# Design review: a minibinder for a GntR family transcriptional regulator

The target was a transcriptional regulator of the GntR family.

Target sequence: MTDAHVGLAGQLNRLPQRQVLSDDVYETVKGLIMDSVVAPGTRLNIDALTRELGISQTPIRESLARLESDGLVIKEPLRGYRVSSTLTRAEFEDLFEYRLHIEPWAAGRAAERTSPQDLVRLKDEMLSYTDVPDRPDYDSYKAMAAHDQRFHDLVLELSGNETARQSFARTHCHLHLFRLYYGGGTATQALREHKAVVTAVRKGDPEQAAAAMRAHLEASRARLRPVFDHQ

Starting binder sequence: MDVLEKFEKFINKVREKLEERPDPRVEKLLEFAEELYEELEENPNYDKYIAMEMELISERTYNKVKEVFGDDDLGEIYEDLMEAIEELL

The two are predicted to dock like this:
Amino acid sequence: MTDAHVGLAGQLNRLPQRQVLSDDVYETVKGLIMDSVVAPGTRLNIDALTRELGISQTPIRESLARLESDGLVIKEPLRGYRVSSTLTRAEFEDLFEYRLHIEPWAAGRAAERTSPQDLVRLKDEMLSYTDVPDRPDYDSYKAMAAHDQRFHDLVLELSGNETARQSFARTHCHLHLFRLYYGGGTATQALREHKAVVTAVRKGDPEQAAAAMRAHLEASRARLRPVFDHQ
Amino acid sequence: MDVLEKFEKFINKVREKLEERPDPRVEKLLEFAEELYEELEENPNYDKYIAMEMELISERTYNKVKEVFGDDDLGEIYEDLMEAIEELL
Repeated sequence: MTDAHVGLAGQLNRLPQRQVLSDDVYETVKGLIMDSVVAPGTRLNIDALTRELGISQTPIRESLARLESDGLVIKEPLRGYRVSSTLTRAEFEDLFEYRLHIEPWAAGRAAERTSPQDLVRLKDEMLSYTDVPDRPDYDSYKAMAAHDQRFHDLVLELSGNETARQSFARTHCHLHLFRLYYGGGTATQALREHKAVVTAVRKGDPEQAAAAMRAHLEASRARLRPVFDHQ
Repeated sequence: MDVLEKFEKFINKVREKLEERPDPRVEKLLEFAEELYEELEENPNYDKYIAMEMELISERTYNKVKEVFGDDDLGEIYEDLMEAIEELL
């Protein structure tokens, strides 16, 4: 019994480092997509990636599947993968119209119904992000993007409406919006706005929580809207 | 009462460390602590969420101070504070 367990552990330690390599490929390609180094609409050919990266097909396939789950690539039957499009102005406005109907309501519901334990989860999310982005690229902004995604998801969760939460998650809105713009000061402003939402939820004031979320979404939209003036 | 004074002592000690050697990660956590302190100074109405929030902020700040500065001179102040917080929970 004991000898068999020691042998199995030794074999596991000798397994190829394929999962580590897949993680590196995933993050590298994701960064290239998020920074628009690989343009929207670009077809991703597994054979070409194998040659360019000098690695086997398996970690590349695993990475593309993860990117598809993120909404950053689209699998086209018999055609492989394509980098998903960035938002058009119309899609951007539609997305914020949807968010402005759902997220302020969700924040208000969260203020009505969260327990002390749930409020600690919100505070913990605010405390978990201590960095300040210092460059306008994905590598510098990825922790902020992850925080933003988790924060809004948590507010939707605490609203108690799982259908709303899942519908919101399917938009992949935080990835699509971060693909549009990275700017100095934007992260600091968003964090201040998130704090205002958390403060209102903690006070149990649904109208203030909805107003704080609405103000945040309107400010976010205003900060990003000028991106479309340059194309 | 006594917990707010212990929280203030904790905050002051962390601030002293930052004045000698600034660190933006510890500074951000201290800002959260200072905001909670100011709120409680103005409205000293403790509930279970406030106690849990104070516990969370204090623990994350203390752990980050140890990581960044690597000293133990905050430990007694931290333990006294956590004892007082536990009485609120």

All structures and effects on binding described here are computed estimates, not measurements.

## Glutamate 53 to aspartate

Glu53, on binder helix 3, formed salt bridges with the target's Lys123 and Arg202 and also packed against that lysine. Shortening it to aspartate was predicted to destabilize the complex severely. No reliable pose emerged. Since the charge was unchanged, the likely problem was insufficient reach toward the basic side chains.

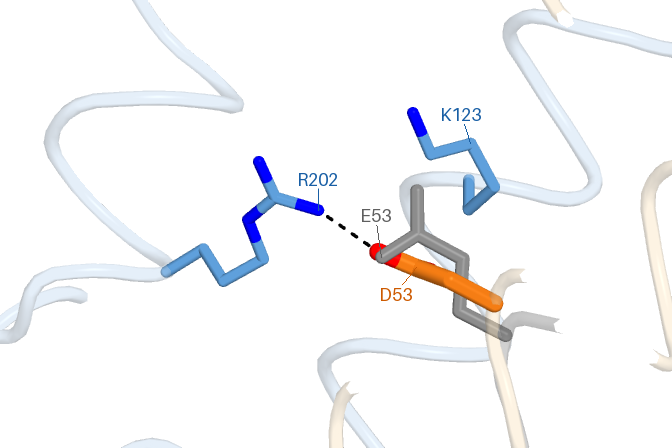
Glutamate 53 to aspartate, with the old side chain in gray, the new one in orange, and target Lys123 and Arg202 in blue. In every panel, a dashed line is a polar contact in that particular model; the discussion ignores those that don't recur across predictions.

## Tyrosine 49 to valine

This swap put a small, branched side chain on helix 3, where Tyr49 had rested against target Pro116, Leu119, Val120 and Arg202. The variant scored level with the parent, which was retained. Valine reached only Pro116, and binder Glu53 lost its bridge to target Lys123. The ring's broad coverage was apparently dispensable.

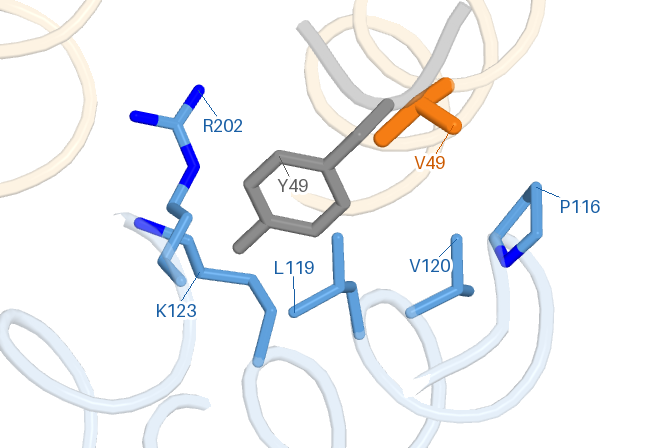
Tyrosine 49 to valine, beside target Pro116, Leu119, Val120 and Arg202.

## Tyrosine 49 to phenylalanine

Phenylalanine preserved the ring that had covered the same target patch but removed its hydroxyl. The calculation disfavored this variant and could not place it with confidence. The hydroxyl may help a large ring suit this partly polar site, although valine had managed without one.

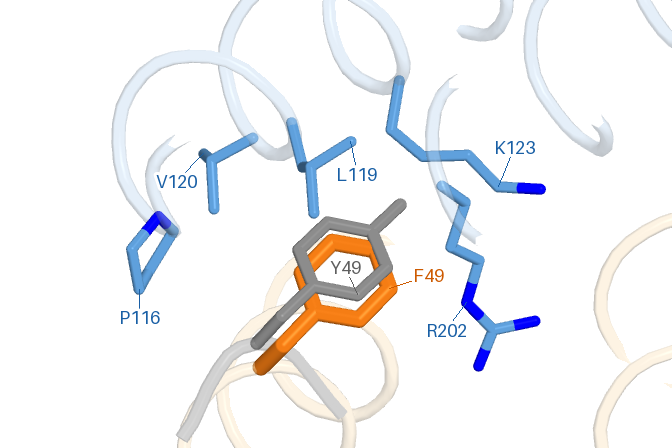
Tyrosine 49 to phenylalanine, with target Pro116, Leu119, Val120 and Arg202.

## Tyrosine 49 to aspartate

Aspartate introduced a short acid where tyrosine had met the target's Arg202 and its nonpolar neighbors. It scored far below the parent, and the binding geometry was uncertain. A charge beside target Pro116 and Val120 probably carried a desolvation cost that the uncharged residues avoided.

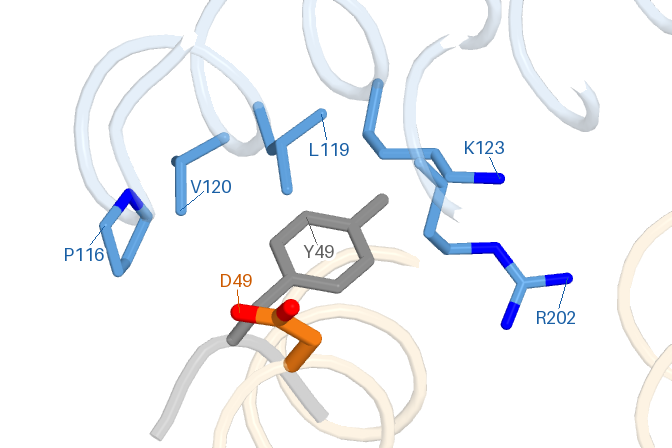
Tyrosine 49 to aspartate, near target Pro116, Leu119, Val120 and Arg202.

## Methionine 52 to leucine

Met52 on helix 3 leaned on target Val120. Swapping it for leucine left the predicted stability about the same, so methionine stayed. Leucine also touched Val120, which suggested comparable packing, although binder Glu53 lost its bridge to target Arg202.

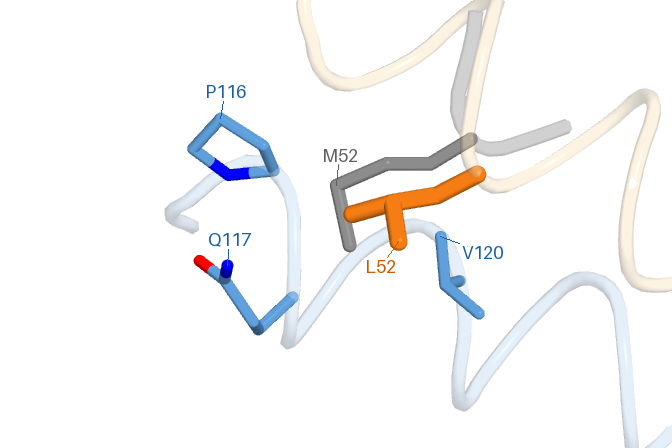
Methionine 52 to leucine, with target Pro116, Gln117 and Val120.

## Glutamate 35 to glutamine

On binder helix 2, Glu35 paired with target Lys195. Glutamine, similar in size but neutral, was predicted to destabilize the complex. There was no dependable pose to inspect, but an amide was presumably a poor substitute for a charged partner to the lysine.

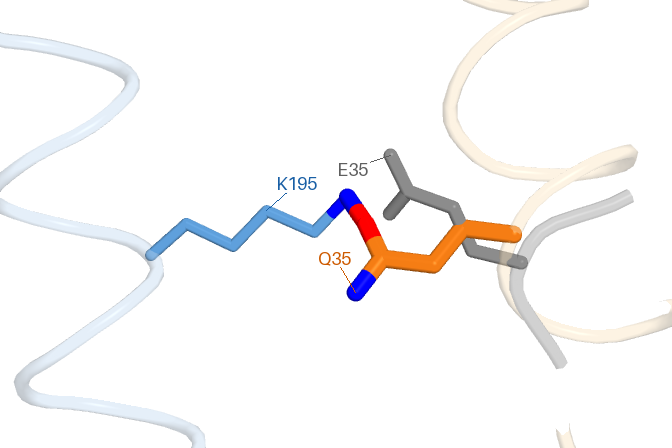
Glutamate 35 to glutamine, shown with target Lys195.

## Methionine 52 to lysine

Lysine offered a flexible chain with a charged tip where Met52 had touched target Val120. The calculation favored the swap, and this variant became the parent.

Lys52 still lay against Val120. Binder Arg25, Tyr49 and Glu53 gained packing with target Asp131, Gln117 and Val120, respectively. Meanwhile, binder Lys28 lost its hydrogen bond to the target's Tyr129 backbone, and binder Leu29 and Tyr49 lost contact with target Leu127 and Leu119. Lysine may have packed through its stem while leaving its charge in water, but these mixed changes did not establish a cause.

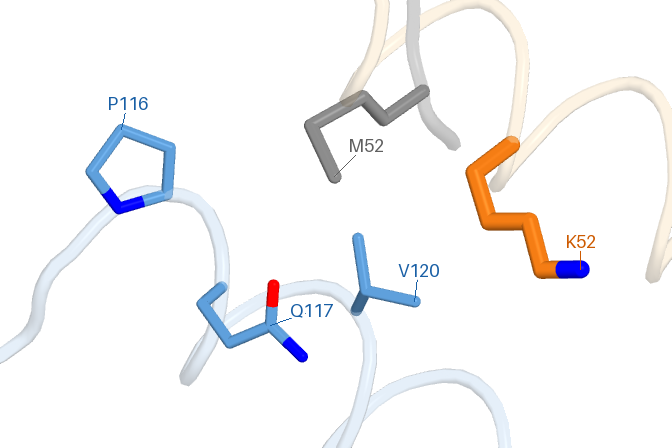
Methionine 52 to lysine, beside target Pro116, Gln117 and Val120.

## Leucine 56 to tryptophan

In the new parent, Leu56 on helix 3 sat against target Asp124. With tryptophan there, the variant scored far lower and had no trustworthy pose. The bulky indole probably could not fit so near the middle of the interface.

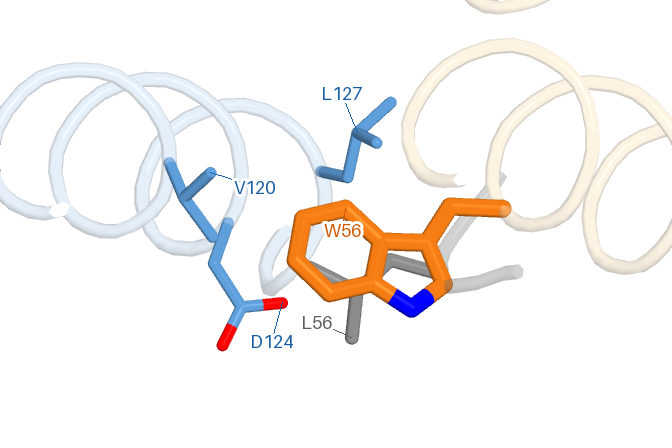
Leucine 56 to tryptophan, with target Val120, Asp124 and Leu127.

## Glutamate 39 to serine

Serine replaced the helix 2 glutamate that formed a salt bridge with target Arg202. This swap was disfavored by the calculation. Ser39 made no persistent contact with the target, and binder Glu53 slipped off target Val120. Serine likely lacked both the length and the charge to engage the arginine.

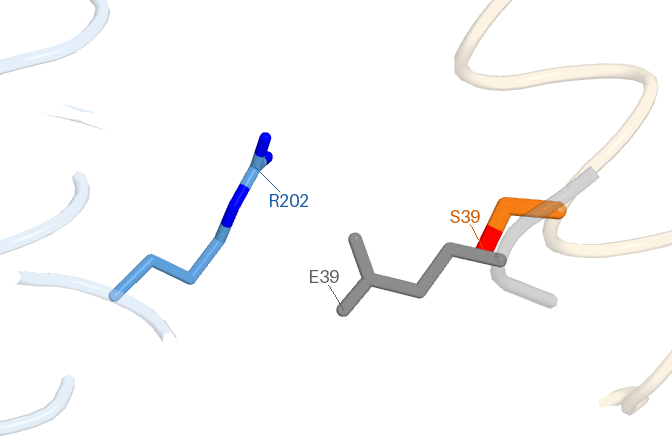
Glutamate 39 to serine, shown with target Arg202.

## Arginine 60 to tryptophan

Arg60 on helix 3 formed a salt bridge with target Asp124 and lay along Leu127 and Ser128. Tryptophan was predicted to destabilize the complex greatly. The binder's placement was unresolved, but the wide, rigid ring may have fitted poorly while leaving Asp124 without a well-positioned polar partner.

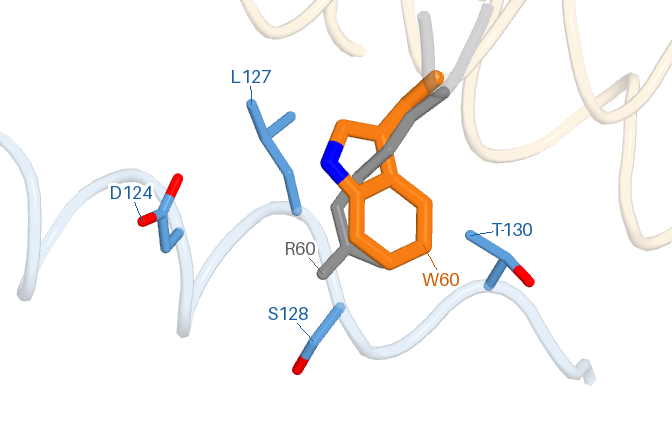
Arginine 60 to tryptophan, near target Asp124, Leu127, Ser128 and Thr130.

## Lysine 64 to arginine

Farther along helix 3, Lys64 paired with target Asp131. Arginine, which carries the same charge, scored below the parent. The salt bridge survived, so the contacts did not explain the decline.

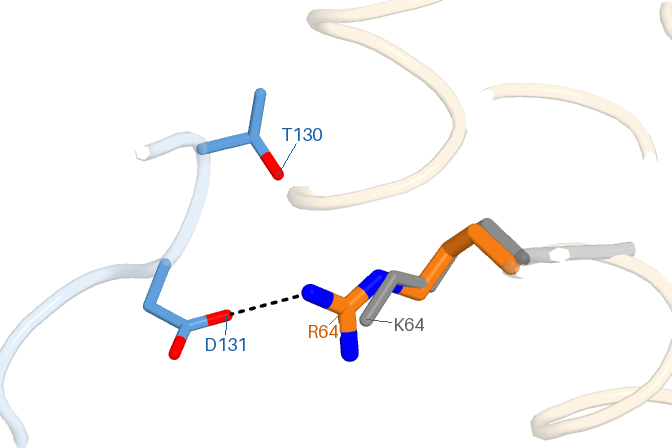
Lysine 64 to arginine, with target Thr130 and Asp131.

## Glutamate 35 to lysine

This swap reversed the charge of the helix 2 residue that bridged to target Lys195. The calculation strongly disfavored it and yielded no reliable arrangement of the two proteins. Repulsion between the lysines would explain why reversing the charge cost more than neutralizing it with glutamine.

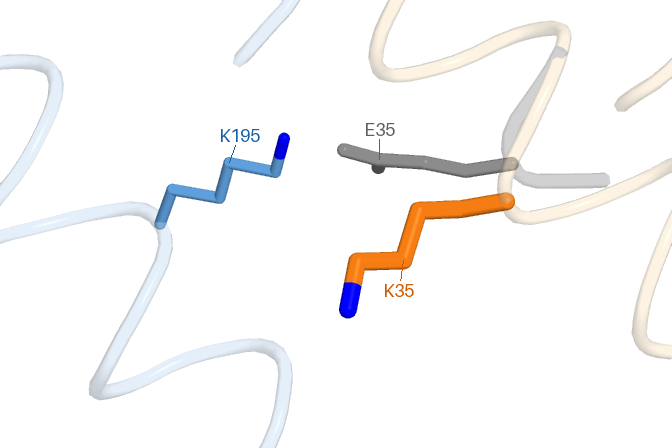
Glutamate 35 to lysine, shown with target Lys195.

## Lysine 52 to phenylalanine

An aromatic ring replaced binder Lys52, which had rested on target Val120. The variant fell far below the parent in the calculation, with no clear binding mode. Methionine, leucine and lysine had all been accommodated, so the ring's rigid bulk was a likelier cause than hydrophobicity alone.

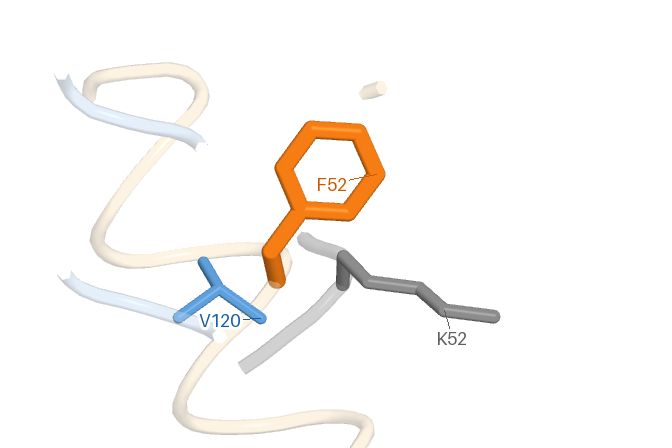
Lysine 52 to phenylalanine, beside target Val120.

## Lysine 28 to glutamate

Lys28 on helix 2 touched target Thr130 in the parent. Reversing its charge was neither favored nor disfavored, and the swap was not carried forward. Glu28 only grazed target Thr130 and Lys195, suggesting that charge mattered little here.

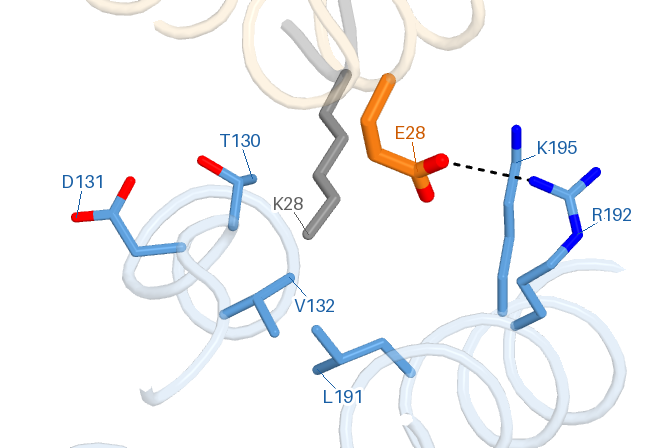
Lysine 28 to glutamate, with target residues including Thr130, Leu191, Arg192 and Lys195.

## Arginine 60 to tyrosine

Tyrosine took the place of the helix 3 arginine that engaged target Asp124, Leu127 and Ser128. It was predicted to stabilize the complex and joined Lys52 in the parent.

Tyr60 hydrogen-bonded to Asp124 and kept the packing on Leu127 and Ser128. Binder Leu29 regained target Leu127, and binder Arg25 shifted from target Asp131 to Thr130. Binder Glu53 lost contact with target Val120, and binder Lys64 lost its bridge to Asp131. Unlike tryptophan, tyrosine apparently combined a ring that fitted with a donor placed to reach the acid.

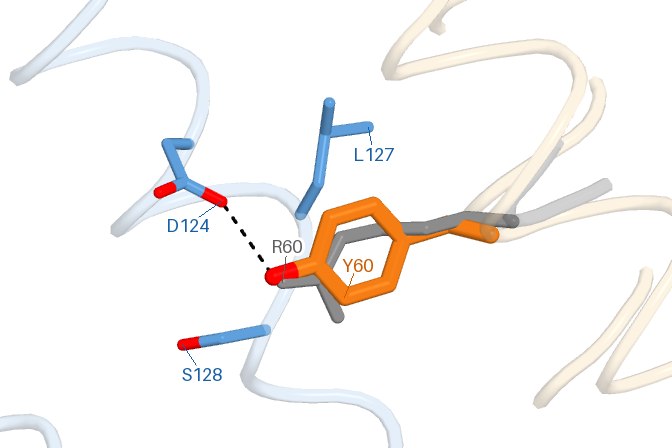
Arginine 60 to tyrosine, beside target Asp124, Leu127 and Ser128.

## Lysine 28 to tyrosine

In this parent, binder Lys28 merely brushed target Tyr129, Thr130 and Leu191. The tyrosine variant scored above the parent and was kept.

Tyr28 hydrogen-bonded to the backbone of target Met126 and settled against Met126 and Thr130. Salt bridges also formed from binder Glu31 to target Arg192 and from binder Lys64 to target Asp131. The ring and hydroxyl probably anchored a spot that lysine and glutamate had engaged only loosely.

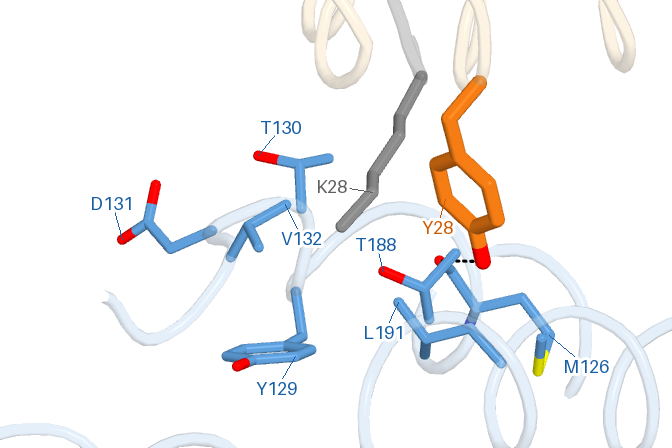
Lysine 28 to tyrosine, with target residues including Met126, Tyr129, Thr130 and Leu191.

## Tyr28, Lys52 and Tyr60 together

The best design combined methionine 52 to lysine, arginine 60 to tyrosine and lysine 28 to tyrosine. It scored far above the starting binder, and its interface was predicted with confidence.

Final binder sequence: MDVLEKFEKFINKVREKLEERPDPRVEYLLEFAEELYEELEENPNYDKYIAKEMELISEYTYNKVKEVFGDDDLGEIYEDLMEAIEELL

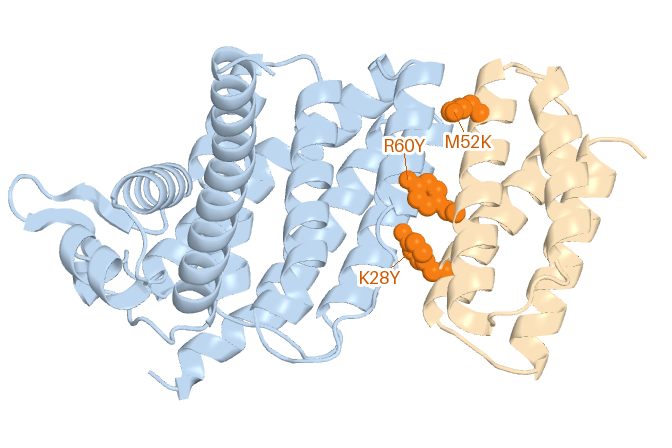
The final complex, with the target in pale blue, the binder in pale orange, and the changed side chains Tyr28, Lys52 and Tyr60 as orange spheres.

## What the predictions favored

In the final model, binder Leu29, Phe32 and Ile57 formed a nonpolar center around target Leu127, though none of them was varied. Beside it, the predictions favored glutamates at binder positions 35, 39 and 53, facing the target's basic patch of Lys123, Lys195 and Arg202. They also favored tyrosines at binder positions 28 and 60, where each could pack while hydrogen-bonding to the target's Met126 backbone or Asp124, respectively.

Elsewhere on the binder, lysine was preferred at positions 52 and 64, and position 49 accepted tyrosine or valine but disfavored phenylalanine and especially aspartate. The predictions argued against shortening, neutralizing or reversing those glutamates, and against placing phenylalanine at position 52 or tryptophan at position 56 or 60.